Engineer: The target is the bacterial glycine cleavage system H protein: MNIPEELQYTKTHEWVKKIHGNEVSIGITDHAQHQLQDIVYVELPLIGRELKMGAPCAVVESVKAAYDIYAPLSGKVTKINQELRESPQLINEDPYGKGWFLHIEISNPNELADLLSPVQYRTANESEQ

The starting minibinder is: DEDEERYEELKDMLEELYDLFYEYGVDKEDLRRAFAILREYHDNGEYDEMRRAYREFVREIKQ

The two are predicted to dock like this:
């Protein structure tokens, strides 16, 4: 599946895109949306919520199942994708673009070292088969 | 393909319930429960039960 070279990843199929300063954008990978099939709605955190790396921060409901989304980094929610309320299929259609979930202001930049590179994420997926 | 038809049937049901949830202000917990019930019937091959449950959910929301 598509794994953009400019992003960082988690083992639980979240992606991280640097915006500016300590702000990042977060969503789910093309692999994840493929496994979920058609997404019917997404439950996003409130702006201002403090997230902890590895803790659940959102829920995706698809035809197949409910799926927890885990915060890739600790930080404060600064923006959410309002379009996903009416158009959750954007996650299926454009997971790395219009299908973004939320932005956070990261609170612990050292955590960036724990994220996977595109090569590392591809290798991890191939091990899962 | 019957498997594709049944998937599309479930997908249509879930999408319609979400639209009704949004329109009528249904509680999020009730929507999650309805989704789980329909998925379970579908996964167990209990399609008549799925259709009956769906009609009941729609009726309850519109009251």
């Amino acid at each position: 599946m598509n794994i953009p070279e400019e992003l960082q990843y988690t083992k639980t199929h979240e992606w991280v895109k640097k915006i500016h300063g300590n702000e990042v954008s977060i969503g789910i990978t093309d692999h994840a949306q493929h496994q979920l099939q058609d997404i019917v709605y997404v439950e996003l955190p409130l702006i201002g919520r403090e997230l902890k790396m590895g803790a659940p921060c959102a829920v995706v409901e698809s035809v197949k199942a409910a799926y927890d989304i885990y915060a890739p980094l600790s930080g404060k929610v600064t923006k959410i994708n309002q379009e996903l309320r009416e158009s959750p299929q954007l996650i299926n259609e454009d997971p790395y673009g219009k299908g973004w979930f939320l932005h956070i202001e990261i609170s612990n930049p050292n955590e960036l070292a724990d994220l996977l590179s595109p090569v590392q994420y591809r290798t991890a997926n191939e091990s899962e088969q | 393909d019957e498997d594709e038809e049944r998937y599309e049937e479930l997908k249509d049901m879930l999408e319609e319930l979400y639209d009704l949830f949004y329109e009528y202000g249904v509680d999020k917990e009730d929507l999650r429960r309805a989704f789980a019930i329909l998925r379970e019937y579908h996964d167990n091959g209990e399609y008549d039960e799925m259709r009956r449950a769906y009609r009941e959910f729609v009726r309850e929301i519109k009251q």

Analyst: Nothing here is measured; every structure and every effect on binding is a prediction.

Engineer: The first design has K11→V and R39→H. Binder K11 forms a salt bridge with target D38 and touches V63. Binder R39 pairs with target E61, touches A65 and hydrogen-bonds to the S62 and V63 backbone. Is predicted binding up, down or flat?

Analyst: Sharply down, with no reliable binding pose. Losing both salt bridges probably removes too much anchoring, though their shares can't be separated.

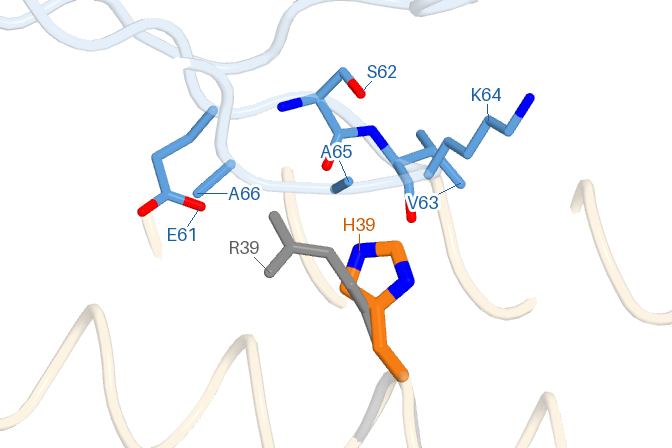
R39→H, overlaid on the earlier pose beside target E61 through A66, with the old side chain gray, the new one orange and target residues blue. The close-ups each come from a single predicted structure, whose polar contacts are dashed; the description keeps to bonds found in a majority of the models.

Engineer: Back on the starting binder, take L14→A and E15→D. Both original residues touch target V40, and L14 also meets V63. Is this predicted to bind worse?

Analyst: Yes, much worse, and its placement is uncertain. The shorter side chains may leave those hydrophobic valines poorly covered.

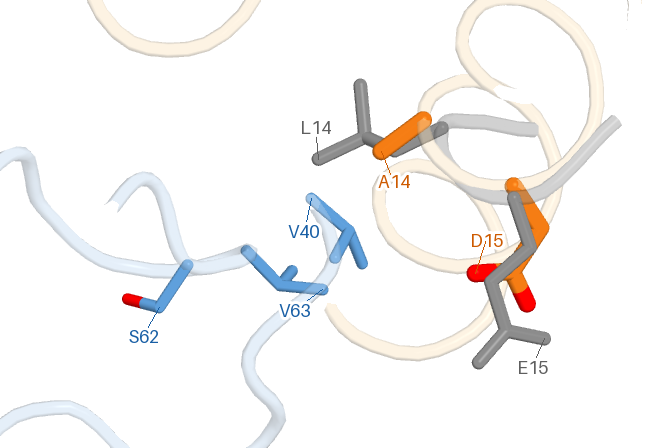
L14→A and E15→D near target V40, S62 and V63.

Engineer: Next are Y18→W and F35→I. Y18 lies against target Y41 and hydrogen-bonds to the R85 backbone; F35 touches target V40 and E61. Keep or drop?

Analyst: Keep both; predicted binding improves greatly, making this the current lead. W18 spans target V40, Y41 and E61, while I35 has no lasting contact. The larger ring may take over surface that F35 covered, but neither replacement is tested alone.

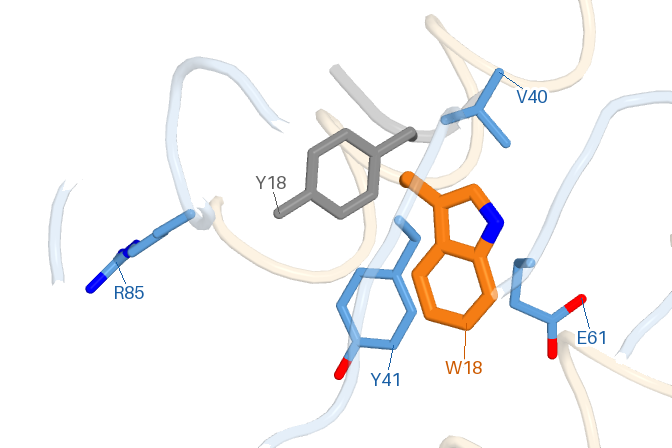
Y18→W among target V40, Y41, E61 and R85.

Engineer: Now W18→F with R32→G, where R32 forms salt bridges with target E43 and E61. Which way does the prediction move?

Analyst: Far down. F18 keeps tryptophan's partners, but G32 offers the target nothing. I suspect the lost charge pairing, along with glycine's tendency to destabilize a helix.

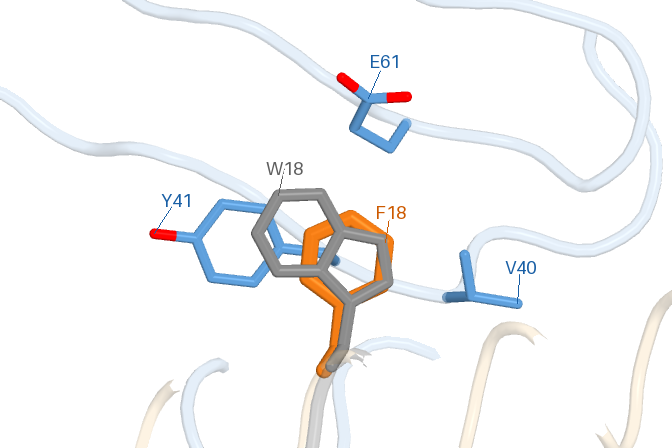
W18→F beside target V40, Y41 and E61.

Engineer: What about E8→Q and W18→R? E8 is off the interface, and W18 covers target V40, Y41 and E61. Is modelled binding worse than the current lead's?

Analyst: No, it is better, so both replacements carry forward. R18 hydrogen-bonds to the target's V40 backbone and reaches P88, while binder L31 and R32 settle against target Y41. Q8 stays out of contact. Arginine's reach and polar tip may help, as may a less negative binder facing an acidic target.

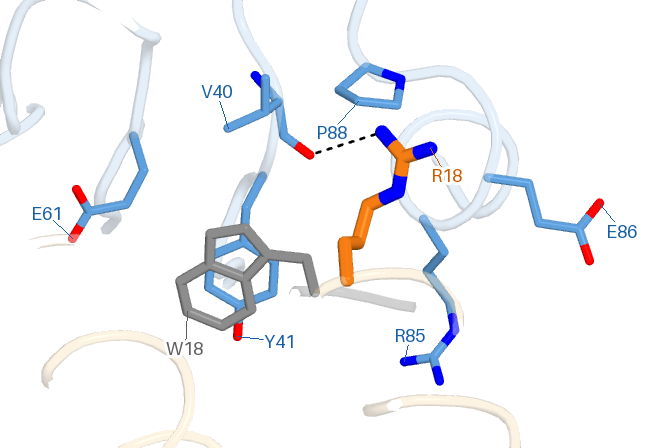
W18→R with target V40, Y41, E61, R85, E86 and P88.

Engineer: Then E46→Q in a binder loop and E56→N in the third helix, neither at the interface. Would you keep them?

Analyst: Either way; predicted binding hardly shifts, and the current lead stays. The new residues also miss the target, so removing negative charge this far away seems to matter little.

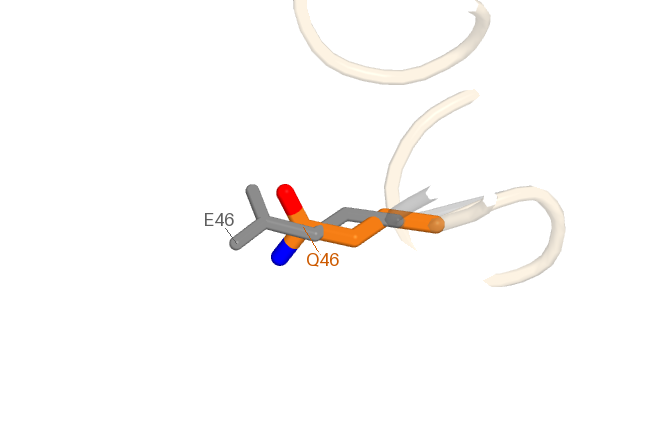
E46→Q, with no target residue close enough to show.

Engineer: Consider K11→V with L31→M. K11 pairs with target D38, and L31 rests against target Y41. Up, down or flat?

Analyst: Well down in the prediction. V11 still touches target D38 and V63, and M31 still meets Y41, but the salt bridge is gone. That loss is a plausible cause, though methionine may contribute.

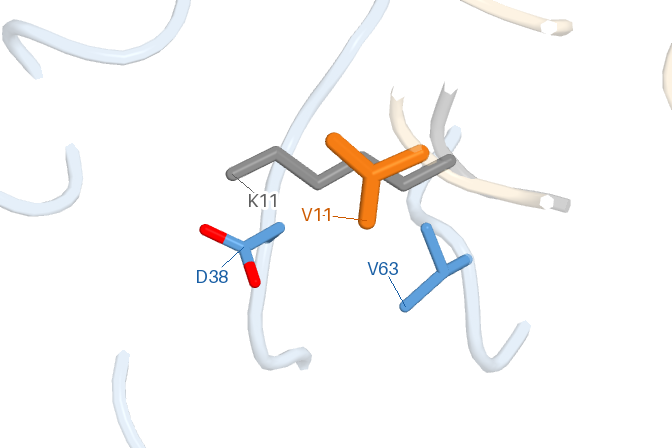
K11→V beside target D38 and V63.

Engineer: The next design has R18→D and F21→L. R18 engages the target's V40 backbone and P88; F21 touches target Y41. Is it expected to bind worse?

Analyst: Yes, considerably. D18 only grazes target V40 and R85, and L21 loses Y41. Aspartate is short and cannot donate arginine's hydrogen bond, which may explain much of the decline.

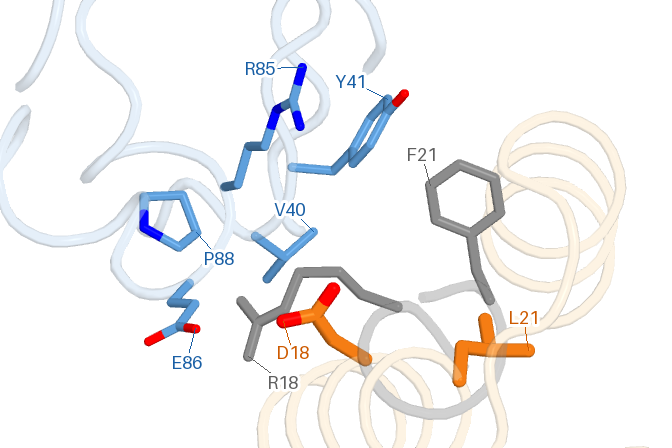
R18→D and F21→L near target V40, Y41, R85, E86 and P88.

Engineer: How about L14→T and R39→Y? L14 covers target V40, while R39 holds target E61 and the following loop. Keep or drop?

Analyst: Drop them; computed binding suffers badly. The binder takes a different pose, where both new residues hydrogen-bond to target E61 and Y39 also touches Y41 and E43. These contacts apparently can't make up for the original hydrophobic cover and loop grip.

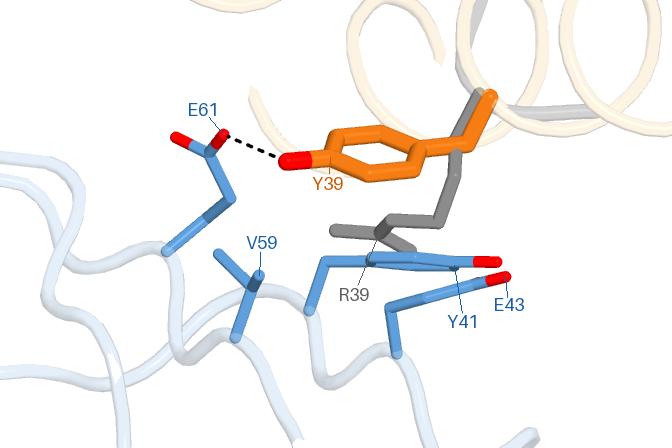
R39→Y, with the old binder overlaid on the new pose, near target Y41, E43, V59 and E61.

Engineer: Now D1→S and E15→I. D1 is clear of the target, and E15 touches target V40. Where does predicted binding go?

Analyst: Up, and this becomes the current lead. I15 retains the V40 contact, S1 makes none, and binder Y22 gains a hydrogen bond to the target's R85 backbone. Hydrophobic isoleucine probably suits a valine neighbor better than glutamate does, though the replacements come as a pair.

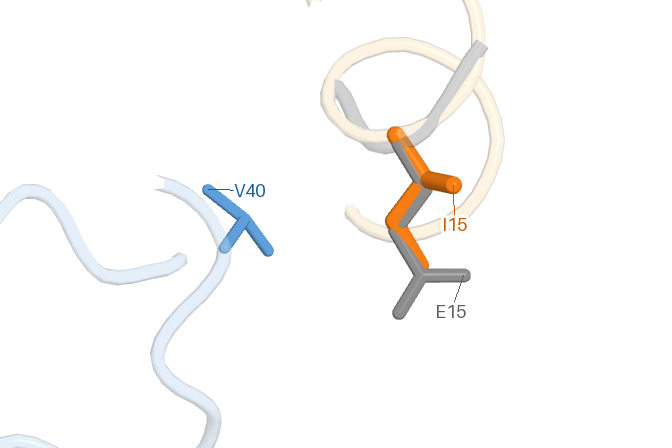
E15→I next to target V40.

Engineer: Take K11→F and F21→I. K11 has its salt bridge to target D38, and F21 now just brushes target Y41. Is the prediction worse?

Analyst: Yes, by a wide margin. F11 touches target D38, V40 and V63, I21 falls out of contact, and binder D19 sits near the like-charged target E86. Extra hydrophobic contact seems a poor substitute for lysine's charge.

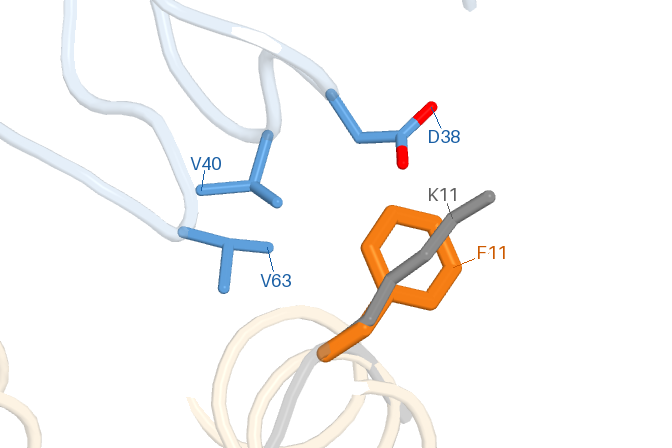
K11→F against target D38, V40 and V63.

Engineer: Next, Y7→L and L31→T. Y7 touches target Q37, D38 and V63, hydrogen-bonding to D38's side chain and backbone. L31 meets target Y41. Do you keep this one?

Analyst: Drop it; predicted binding falls steeply. L7 retains only target V63, while T31 still touches Y41. Losing tyrosine's hydrogen bonds is the likeliest cause, although threonine is also less comfortable in a helix.

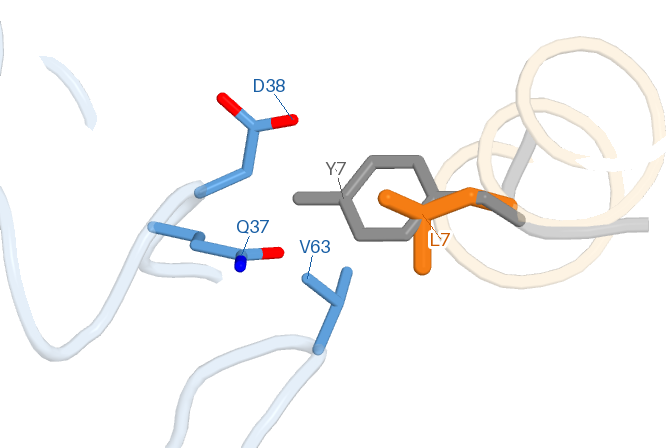
Y7→L near target Q37, D38 and V63.

Engineer: And Y7→M with K11→A? Both original residues engage target D38 and V63. Up, down or flat?

Analyst: Predicted to be far down, with no dependable pose. Neither new side chain can replace the polar bonds to D38, which probably help position the binder's first helix.

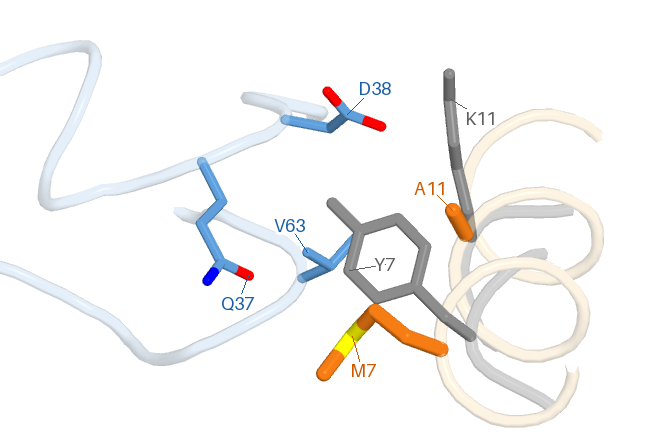
Y7→M and K11→A near target Q37, D38 and V63.

Engineer: Here are R18→K and F21→H. R18 hydrogen-bonds to the target's V40 backbone, and F21 skims target Y41. Is modelled binding worse?

Analyst: No, it is about equivalent, and the current lead stands. K18 touches target Y41 and P88 and bonds to the R85 and E86 backbone instead, while binder Y22 loses its bond to R85. H21 remains marginal. A long, positive hydrogen-bond donor at position 18 can apparently find alternative partners.

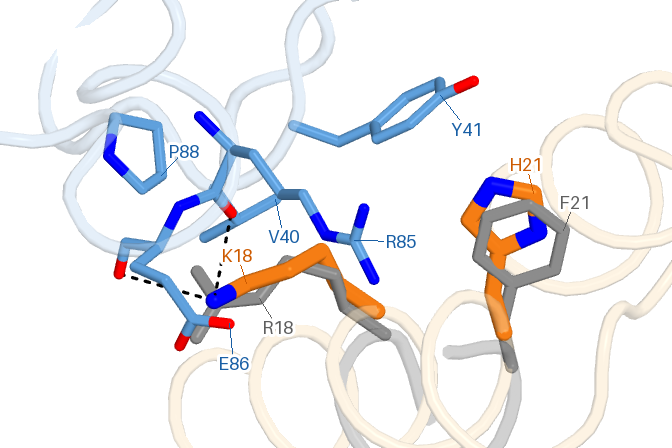
R18→K and F21→H among target V40, Y41, R85, E86 and P88.

Engineer: What of L10→K and F21→M? L10 sits against target V63, and F21 is at the fringe of target Y41. Keep or drop?

Analyst: Drop them; expected binding is much weaker. K10 still touches V63, and M21 doesn't hold the target. The contacts explain little, but a charge may be costly beside that hydrophobic valine.

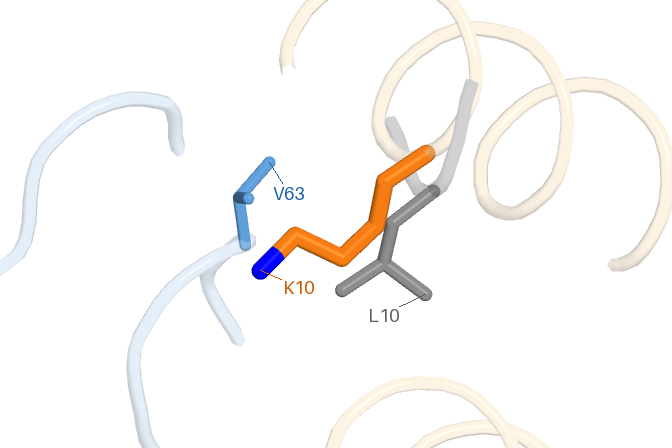
L10→K beside target V63.

Engineer: Now Y22→F and L31→D. Y22 lies along target R85 and hydrogen-bonds to its backbone; L31 touches target Y41. Which direction is predicted?

Analyst: Strongly down. F22 touches target R85 and E86 but lacks the bonding hydroxyl. D31 gains a hydrogen bond to target Y41, yet binder K28 loses its salt bridge to target E43. The missing hydroxyl and a new negative charge at an acidic surface could both hurt.

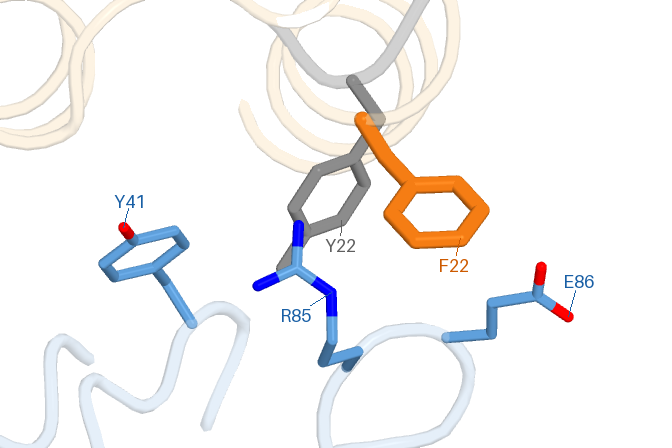
Y22→F with target Y41, R85 and E86.

Engineer: Then F21→A and D27→A. F21 hardly reaches target Y41, and D27, in a binder loop, has no regular partner. Is this predicted to be worse?

Analyst: No, it is better and becomes the current lead. Neither alanine contacts the target, so the contacts don't explain the gain. The ring at position 21 looks dispensable, and removing a negative charge near the interface may help.

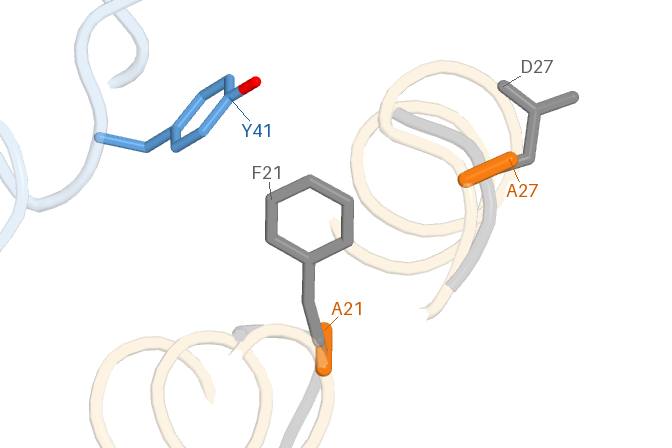
F21→A and D27→A, with target Y41.

Engineer: Consider R18→N and R32→H. R18 bonds to the target's V40 backbone and touches Y41. R32 touches target Y41 and V59 and pairs with E61. Keep or drop?

Analyst: Drop them; predicted binding suffers greatly. N18 hydrogen-bonds to the target's V40 and R85 backbone, and H32 to E43 and E61. But the salt bridge disappears, and binder Y7, I15 and Y22 lose contact with target Q37, V40 and Y41, respectively. Shorter, largely neutral donors seem not to replace the arginines.

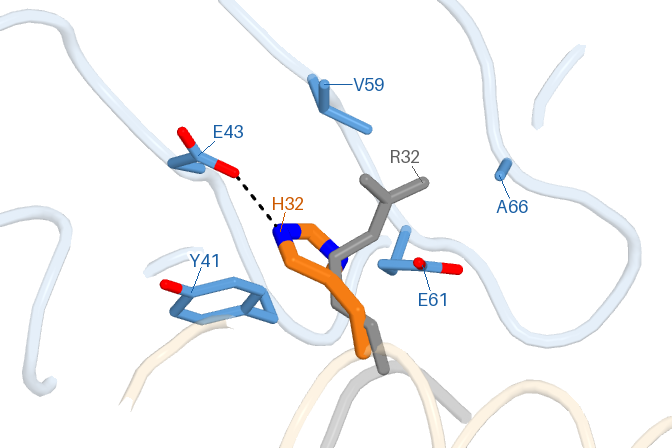
R32→H near target Y41, E43, V59, E61 and A66.

Engineer: Which design is best overall?

Analyst: The one carrying D1→S, E8→Q, E15→I, Y18→R, F21→A, D27→A and F35→I. It is predicted to bind far better than the start, with a confidently modelled interface: SEDEERYQELKDMLIELRDLAYEYGVAKEDLRRAIAILREYHDNGEYDEMRRAYREFVREIKQ

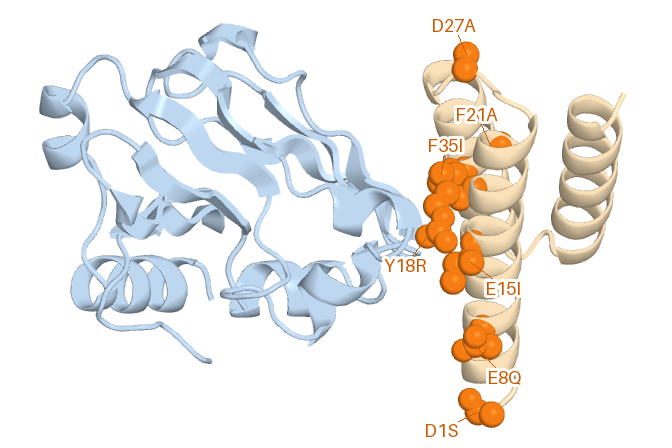
The final complex, with the target pale blue, the binder pale orange and changed side chains as orange spheres.

Engineer: So what does this target want from a binder?

Analyst: The predictions favor hydrophobic contact ringed by positive charges and hydrogen bonds, though paired replacements leave individual credit uncertain. Binder L10, L14 and I15 cover target V63 and V40, L31 meets Y41, and I35 touches E61. On the charged rim, binder K11 pairs with target D38, K28 with E43, and R32 and R39 with E61; R39 also grips the S62 and V63 backbone.

Tyrosines at binder positions 7 and 22 hydrogen-bond to target D38 and the R85 backbone. Position 18 does best with arginine or lysine reaching target backbone, while 21 can be small. The predictions disfavor trading away the salt bridges or tyrosines, even for new contacts, shrinking L14, and placing a charge at position 10 or an acid at 18 or 31.